Engineer: The surface this minibinder covers on the flagellar assembly protein FliW, from Micrococcales, spans hydrophobic strands, their surrounding loops and short helices.

The target sequence is: MSAVRFIVPPPGLEPLADFELTAVAGADGLYSLSSLERPEVRLFTIDAELHLPGYSPELPDDRAAELGITAAEQAMLLVVVTPSREGSTVNLLAPIVVNRADGAALQLVLDDDALPVRAELAALAGA

The starting binder, 65 residues long, is: MKLNKDPAAGKAAGYSKEEFLRLIERIEKVLRAEMKRSMAEGFIVMFATEKNKGELRPATEEFFN

How do they fit together?

Analyst: The binder's opening loop lies along target P57 and L59, its helix crosses target L30, F44 and L121, and its strands make backbone hydrogen bonds with target E40, R42 and P11. All structures and outcomes here are computed, not measured.

Engineer: Trial 1 is S38E+E50P. Binder S38, in the helix, hydrogen-bonds to target R42, and loop residue E50 rests against target R118. What happens?

Analyst: Computed binding is essentially unchanged, so the start remains the working design. E38 forms a salt bridge with target R42 and P50 still meets target R118, probably trading contacts for comparable ones.

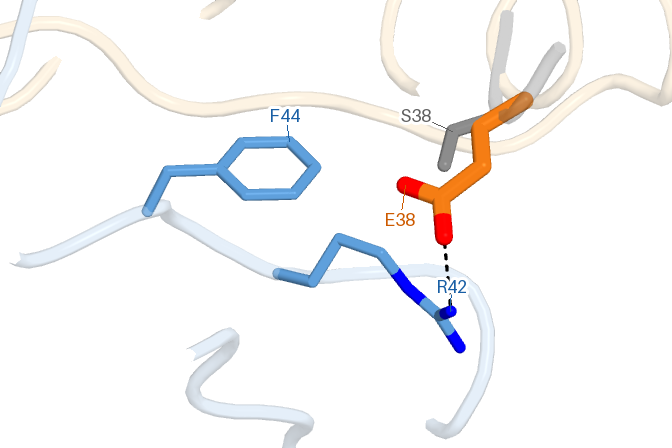
S38E beside target R42 and F44, with the old side chain gray, the new one orange and target residues blue. Only one of the repeated predictions is pictured each time, with dashes for its possible hydrogen bonds; only those that persist from model to model count as bonds in the text.

Engineer: Trial 2 is K5Y+F47V. Loop residue K5 grazes target S56, while F47, on the first strand, covers target T82 and P83.

Analyst: Predicted stability holds level, and neither is kept. Y5 stays peripheral and V47 retains only target T82, suggesting the ring at 47 is dispensable.

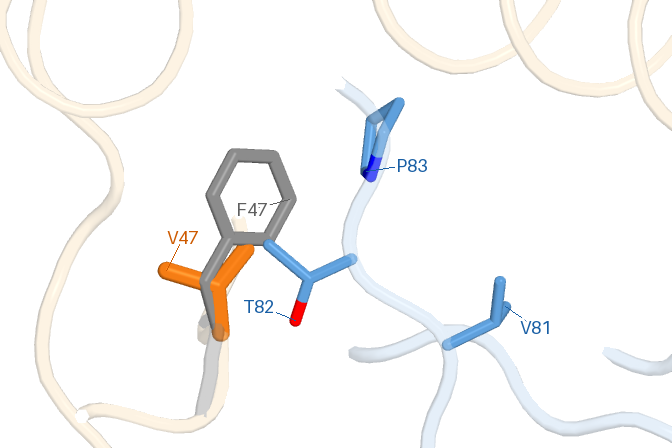
F47V with target V81, T82 and P83.

Engineer: Trial 3 is E28S+L56F. Helix residue E28 hydrogen-bonds to target S88. L56, on the second strand, touches target L13 and L43 and pairs backbones with target P11.

Analyst: Computed binding stays about the same, and the working design stands. S28 still bonds to target S88. F56 preserves the pairing and adds target P10, G12 and V80, without evident benefit.

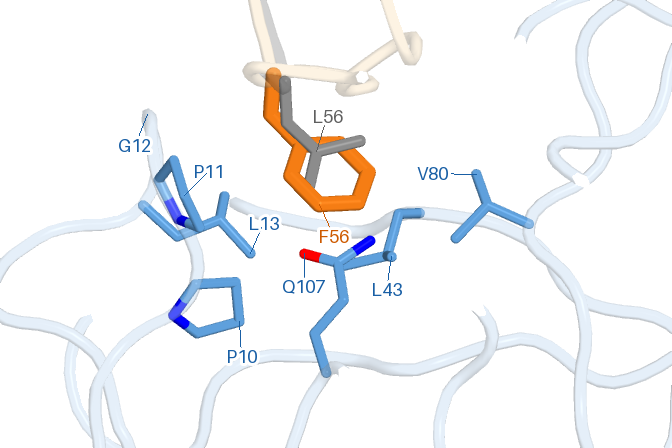
L56F among target P10, P11, L13, L43 and V80.

Engineer: Trial 4 is I24Q+M35H, both in the helix. I24 contacts target L121, A122 and A125, and M35 contacts target P83.

Analyst: The prediction hardly moves, so neither is retained. H35 still reaches target P83, while Q24 keeps only target A125. A large hydrophobic side chain seems unnecessary at 24.

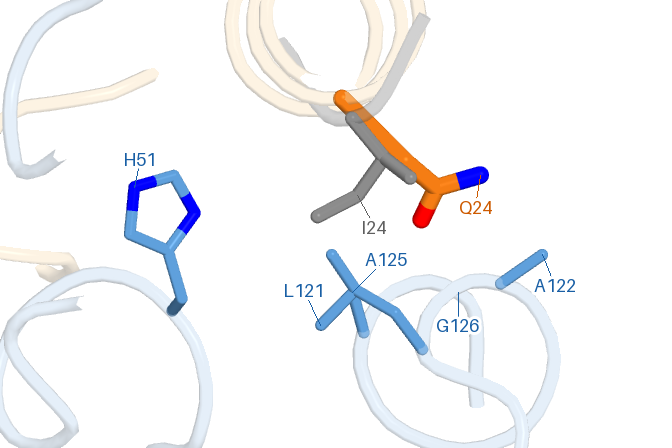
I24Q near target L121, A122 and A125.

Engineer: Trial 5, E28N+L56W, returns to the residues facing target S88 and P11. How does it fare?

Analyst: It is predicted to destabilize the complex and is dropped. N28 keeps hydrogen bonds to target S88. W56 bonds to target P11 through its side chain, but the backbone pairing disappears, perhaps because the bulky indole displaces the strand.

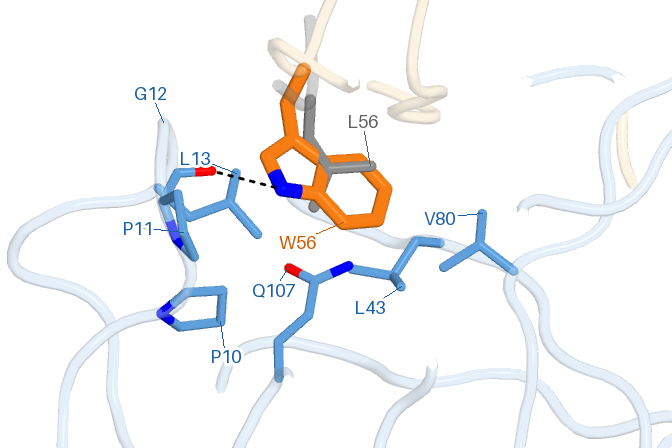
L56W among target P11, L13, L43 and V80.

Engineer: Trial 6 is F47Y+G54Q. F47 sits on target T82 and P83, and second-strand G54 only skims target N91 and V117.

Analyst: Computed binding goes down, and both are discarded. Y47 loses target P83, while Q54 hydrogen-bonds to target P11 and Q107. Several contacts vanish elsewhere, so fitting either larger residue may shift the binder.

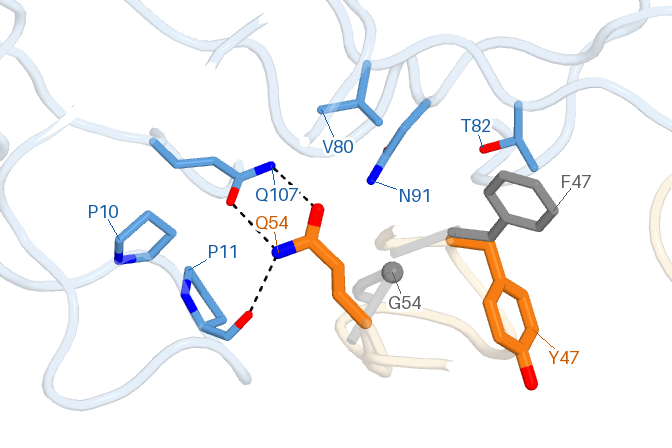
G54Q+F47Y near target P11, T82 and Q107, with the old binder overlaid on the new pose.

Engineer: Trial 7 is R32V+T49S. Helix residue R32 bonds to the backbone of target S84, and strand residue T49 brushes target V117 and R118.

Analyst: The pair is predicted to be neutral and is set aside. V32 has no lasting contact and S49 remains marginal, so the arginine's hydrogen bond appears expendable.

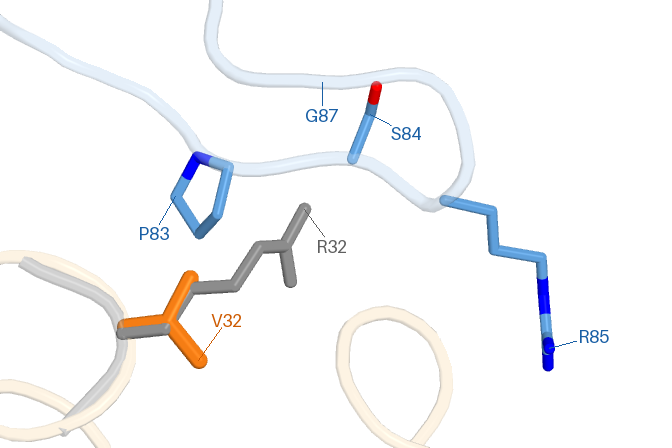
R32V beside target P83, S84, R85 and G87.

Engineer: Trial 8 is M1Q+L3F, in the opening loop. M1 lies against target L59 and I69 through A72, and L3 nestles among target L59, A72, A75, L77 and V97.

Analyst: Computed binding is similar, leaving the working design in place. Q1 exchanges its packing for a hydrogen bond to target T70's backbone, and F3 fills much the same hydrophobic site. These may offset the missing methionine.

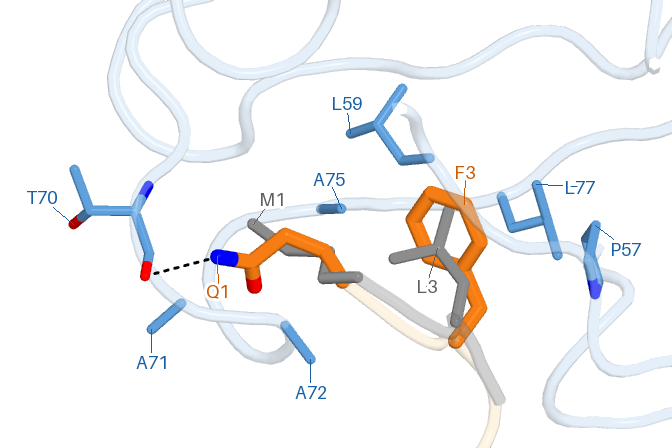
M1Q+L3F with target P57, L59, T70 and L77.

Engineer: Trial 9 is M1V+E28Q, changing that methionine and the glutamate bonded to target S88.

Analyst: There is no appreciable predicted change, and neither carries forward. V1 retains its backbone bonds and touches target A71 and A72, which may suffice. Q28 loses the bonds to target S88, implying they matter little.

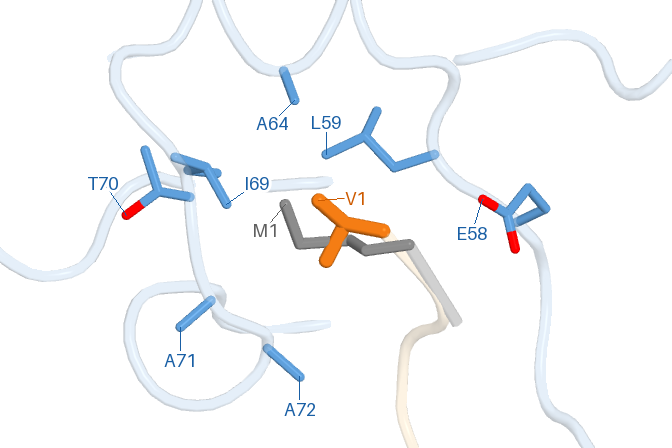
M1V with target E58, L59, A71 and A72.

Engineer: Trial 10 is A48E+E50Q. The backbone of first-strand A48 bonds to target T82 and R118, and E50 leans on that arginine.

Analyst: This is predicted to destabilize the complex, so it is dropped. E48 meets target N91 and V117 but loses the T82 bond, and Q50 leaves target R118. A carboxylate may suit this partly nonpolar spot poorly, though either mutation could be responsible.

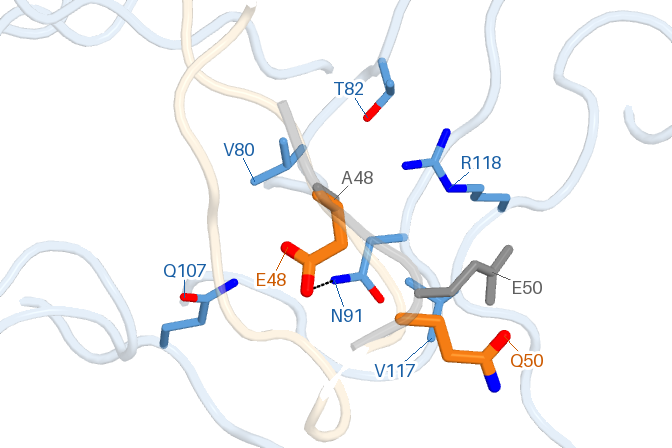
A48E+E50Q near target T82, N91, V117 and R118.

Engineer: Trial 11 is L23I+F63K. Helix residue L23 touches target H51, and F63, in the tail, touches target T82.

Analyst: Computed binding holds steady, and neither is adopted. I23 scarcely reaches target H51 and K63 has no stable partner. A new salt bridge from binder K53 to target D113 may compensate.

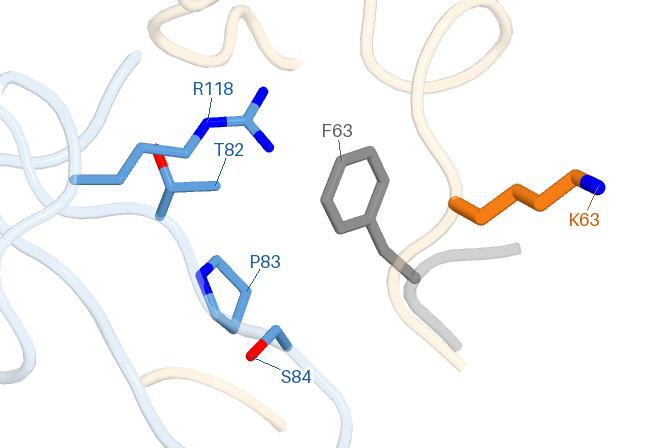
F63K near target T82, P83, S84 and R118.

Engineer: Trial 12 is A48P+F63D. Both original residues contact target T82, and A48 also bonds to target R118.

Analyst: The pair is predicted to stabilize the complex and enters the working design. P48 presses against target V80 and V117 and keeps the R118 bond, while D63 makes no persistent contact. Proline plausibly adds compact hydrophobic packing and rigidity, but its effect is not isolated.

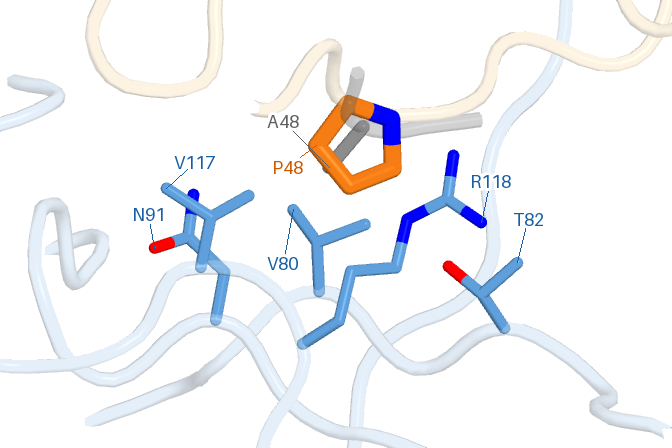
A48P with target V80, T82, V117 and R118.

Engineer: Trial 13 is F20L+I27V, in the helix. F20 now contacts target H51, P53, A125 and G126, and I27 contacts target I46 and H51.

Analyst: Computed binding goes up, and both carry forward. The smaller residues touch the target only lightly, while binder A12 gains target L50 and P53. Less bulk may let the neighboring loop settle, though the local contacts alone do not explain the gain.

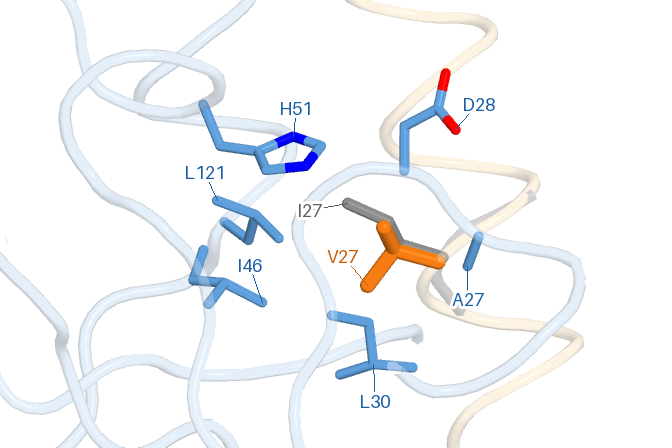
I27V among target A27, D28, L30, I46 and H51.

Engineer: Trial 14 is V30L+P48Y. Helix residue V30 rests on target A27 and L30, and P48 on target V80 and V117.

Analyst: Computed binding goes down sharply, and the pair is rejected. Binder L30 trades target L30 for G26. Y48 adds target N91 but loses the backbone bond to target R118. The ring may be too large here, although the leucine could contribute.

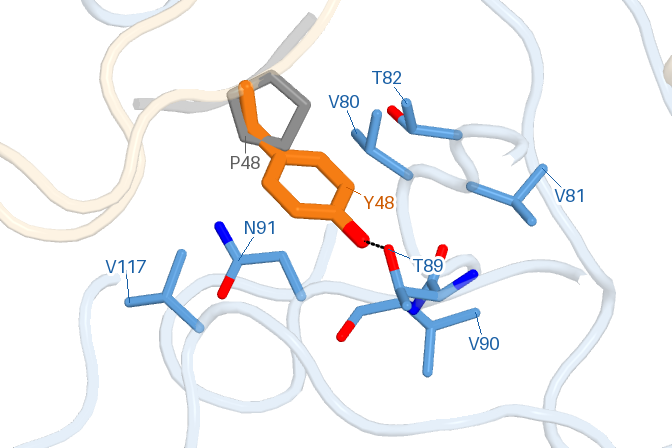
P48Y among target V80, T82, N91 and V117.

Engineer: Trial 15 is M1A+L23I. M1 covers target L59 and I69 through A72, while L23 now touches target L50.

Analyst: It is predicted to destabilize the complex and is not kept. A1 retains only backbone bonds, and I23 makes glancing contacts. Since L23I was tolerated in another pairing, alanine is the likelier cause, offering neither valine's packing nor glutamine's side-chain bond.

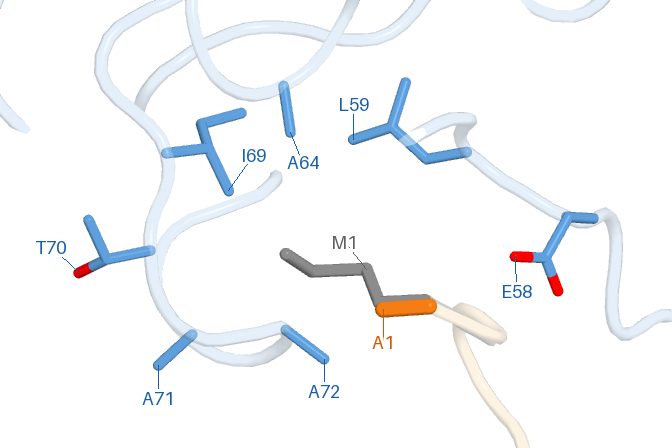
M1A with target L59, I69, T70, A71 and A72.

Engineer: Trial 16 is K5S+N65W. These loop residues lightly brush target S56 and R85, respectively.

Analyst: Predicted stability is about the same, so the working design stays. S5 remains marginal and W65 lies against target P83 and R85. Contacts lost elsewhere may cancel that addition.

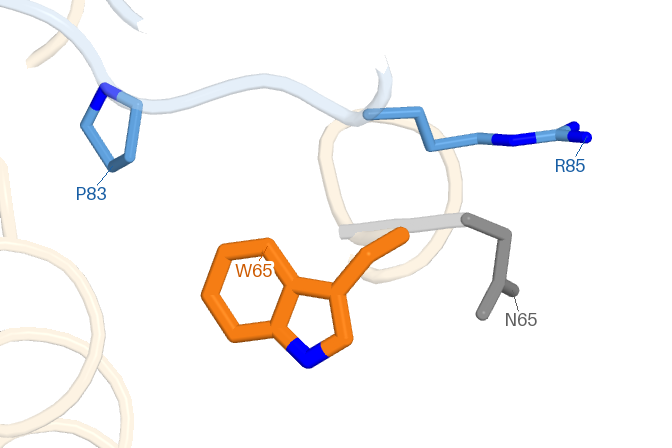
N65W beside target P83 and R85.

Engineer: Trial 17 is I24A+F47V. I24 touches target L121 and A125, and F47 touches target T82 and P83.

Analyst: Computed binding goes up, and both are kept. A24 retains target L121 and V47 retains target T82. Binder V27 gains target L30 and L121, and binder L20 gains target G126, suggesting the helix sits more snugly. F47V was in a neutral pair earlier, which points toward alanine, but the background differs.

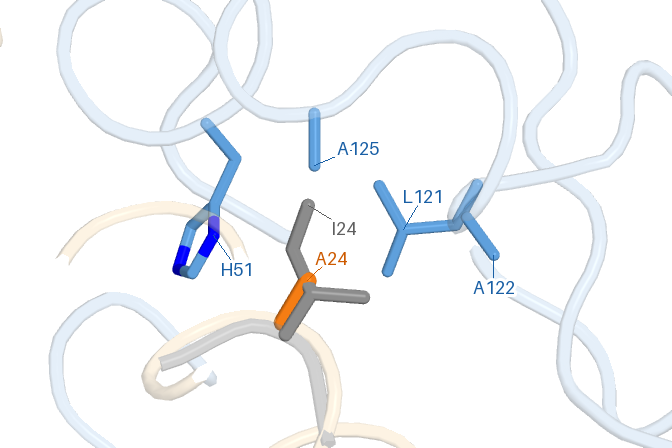
I24A near target H51, L121, A122 and A125.

Engineer: Which design is best overall?

Analyst: The one carrying F20L+I24A+I27V+F47V+A48P+F63D, whose computed binding is far above the start's, with a confidently predicted interface.

Its sequence is: MKLNKDPAAGKAAGYSKEELLRLAERVEKVLRAEMKRSMAEGFIVMVPTEKNKGELRPATEEDFN

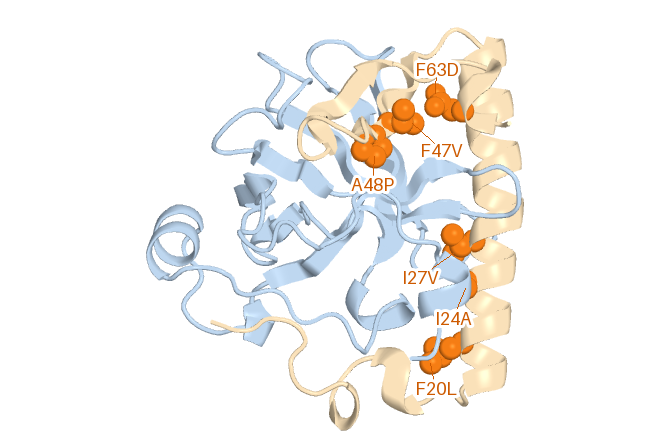
The whole final complex, with the target pale blue, the binder pale orange and side chains differing from the start as orange spheres.

Engineer: What does this target want from a binder?

Analyst: The predictions favor backbone pairing supported by hydrophobic side chains. Binder M1 and L3 pair with target L59 and P57, binder I44 and M46 with target E40 and R42, and binder L56 with target P11. Binder L31, never varied, sits against target L30, F44 and V81.

They also favor modest nonpolar residues on the binder's helix, namely leucine at 20, alanine at 24 and valine at 27, along with valine at 47 and proline at 48. Side-chain hydrogen bonds from binder 28 and 32 seem optional, as does an aromatic ring at 63.

Because the mutations come in pairs, individual blame is tentative. Still, the predictions argue against alanine at binder position 1, tryptophan at 56, F47Y+G54Q, and glutamate or especially tyrosine at 48.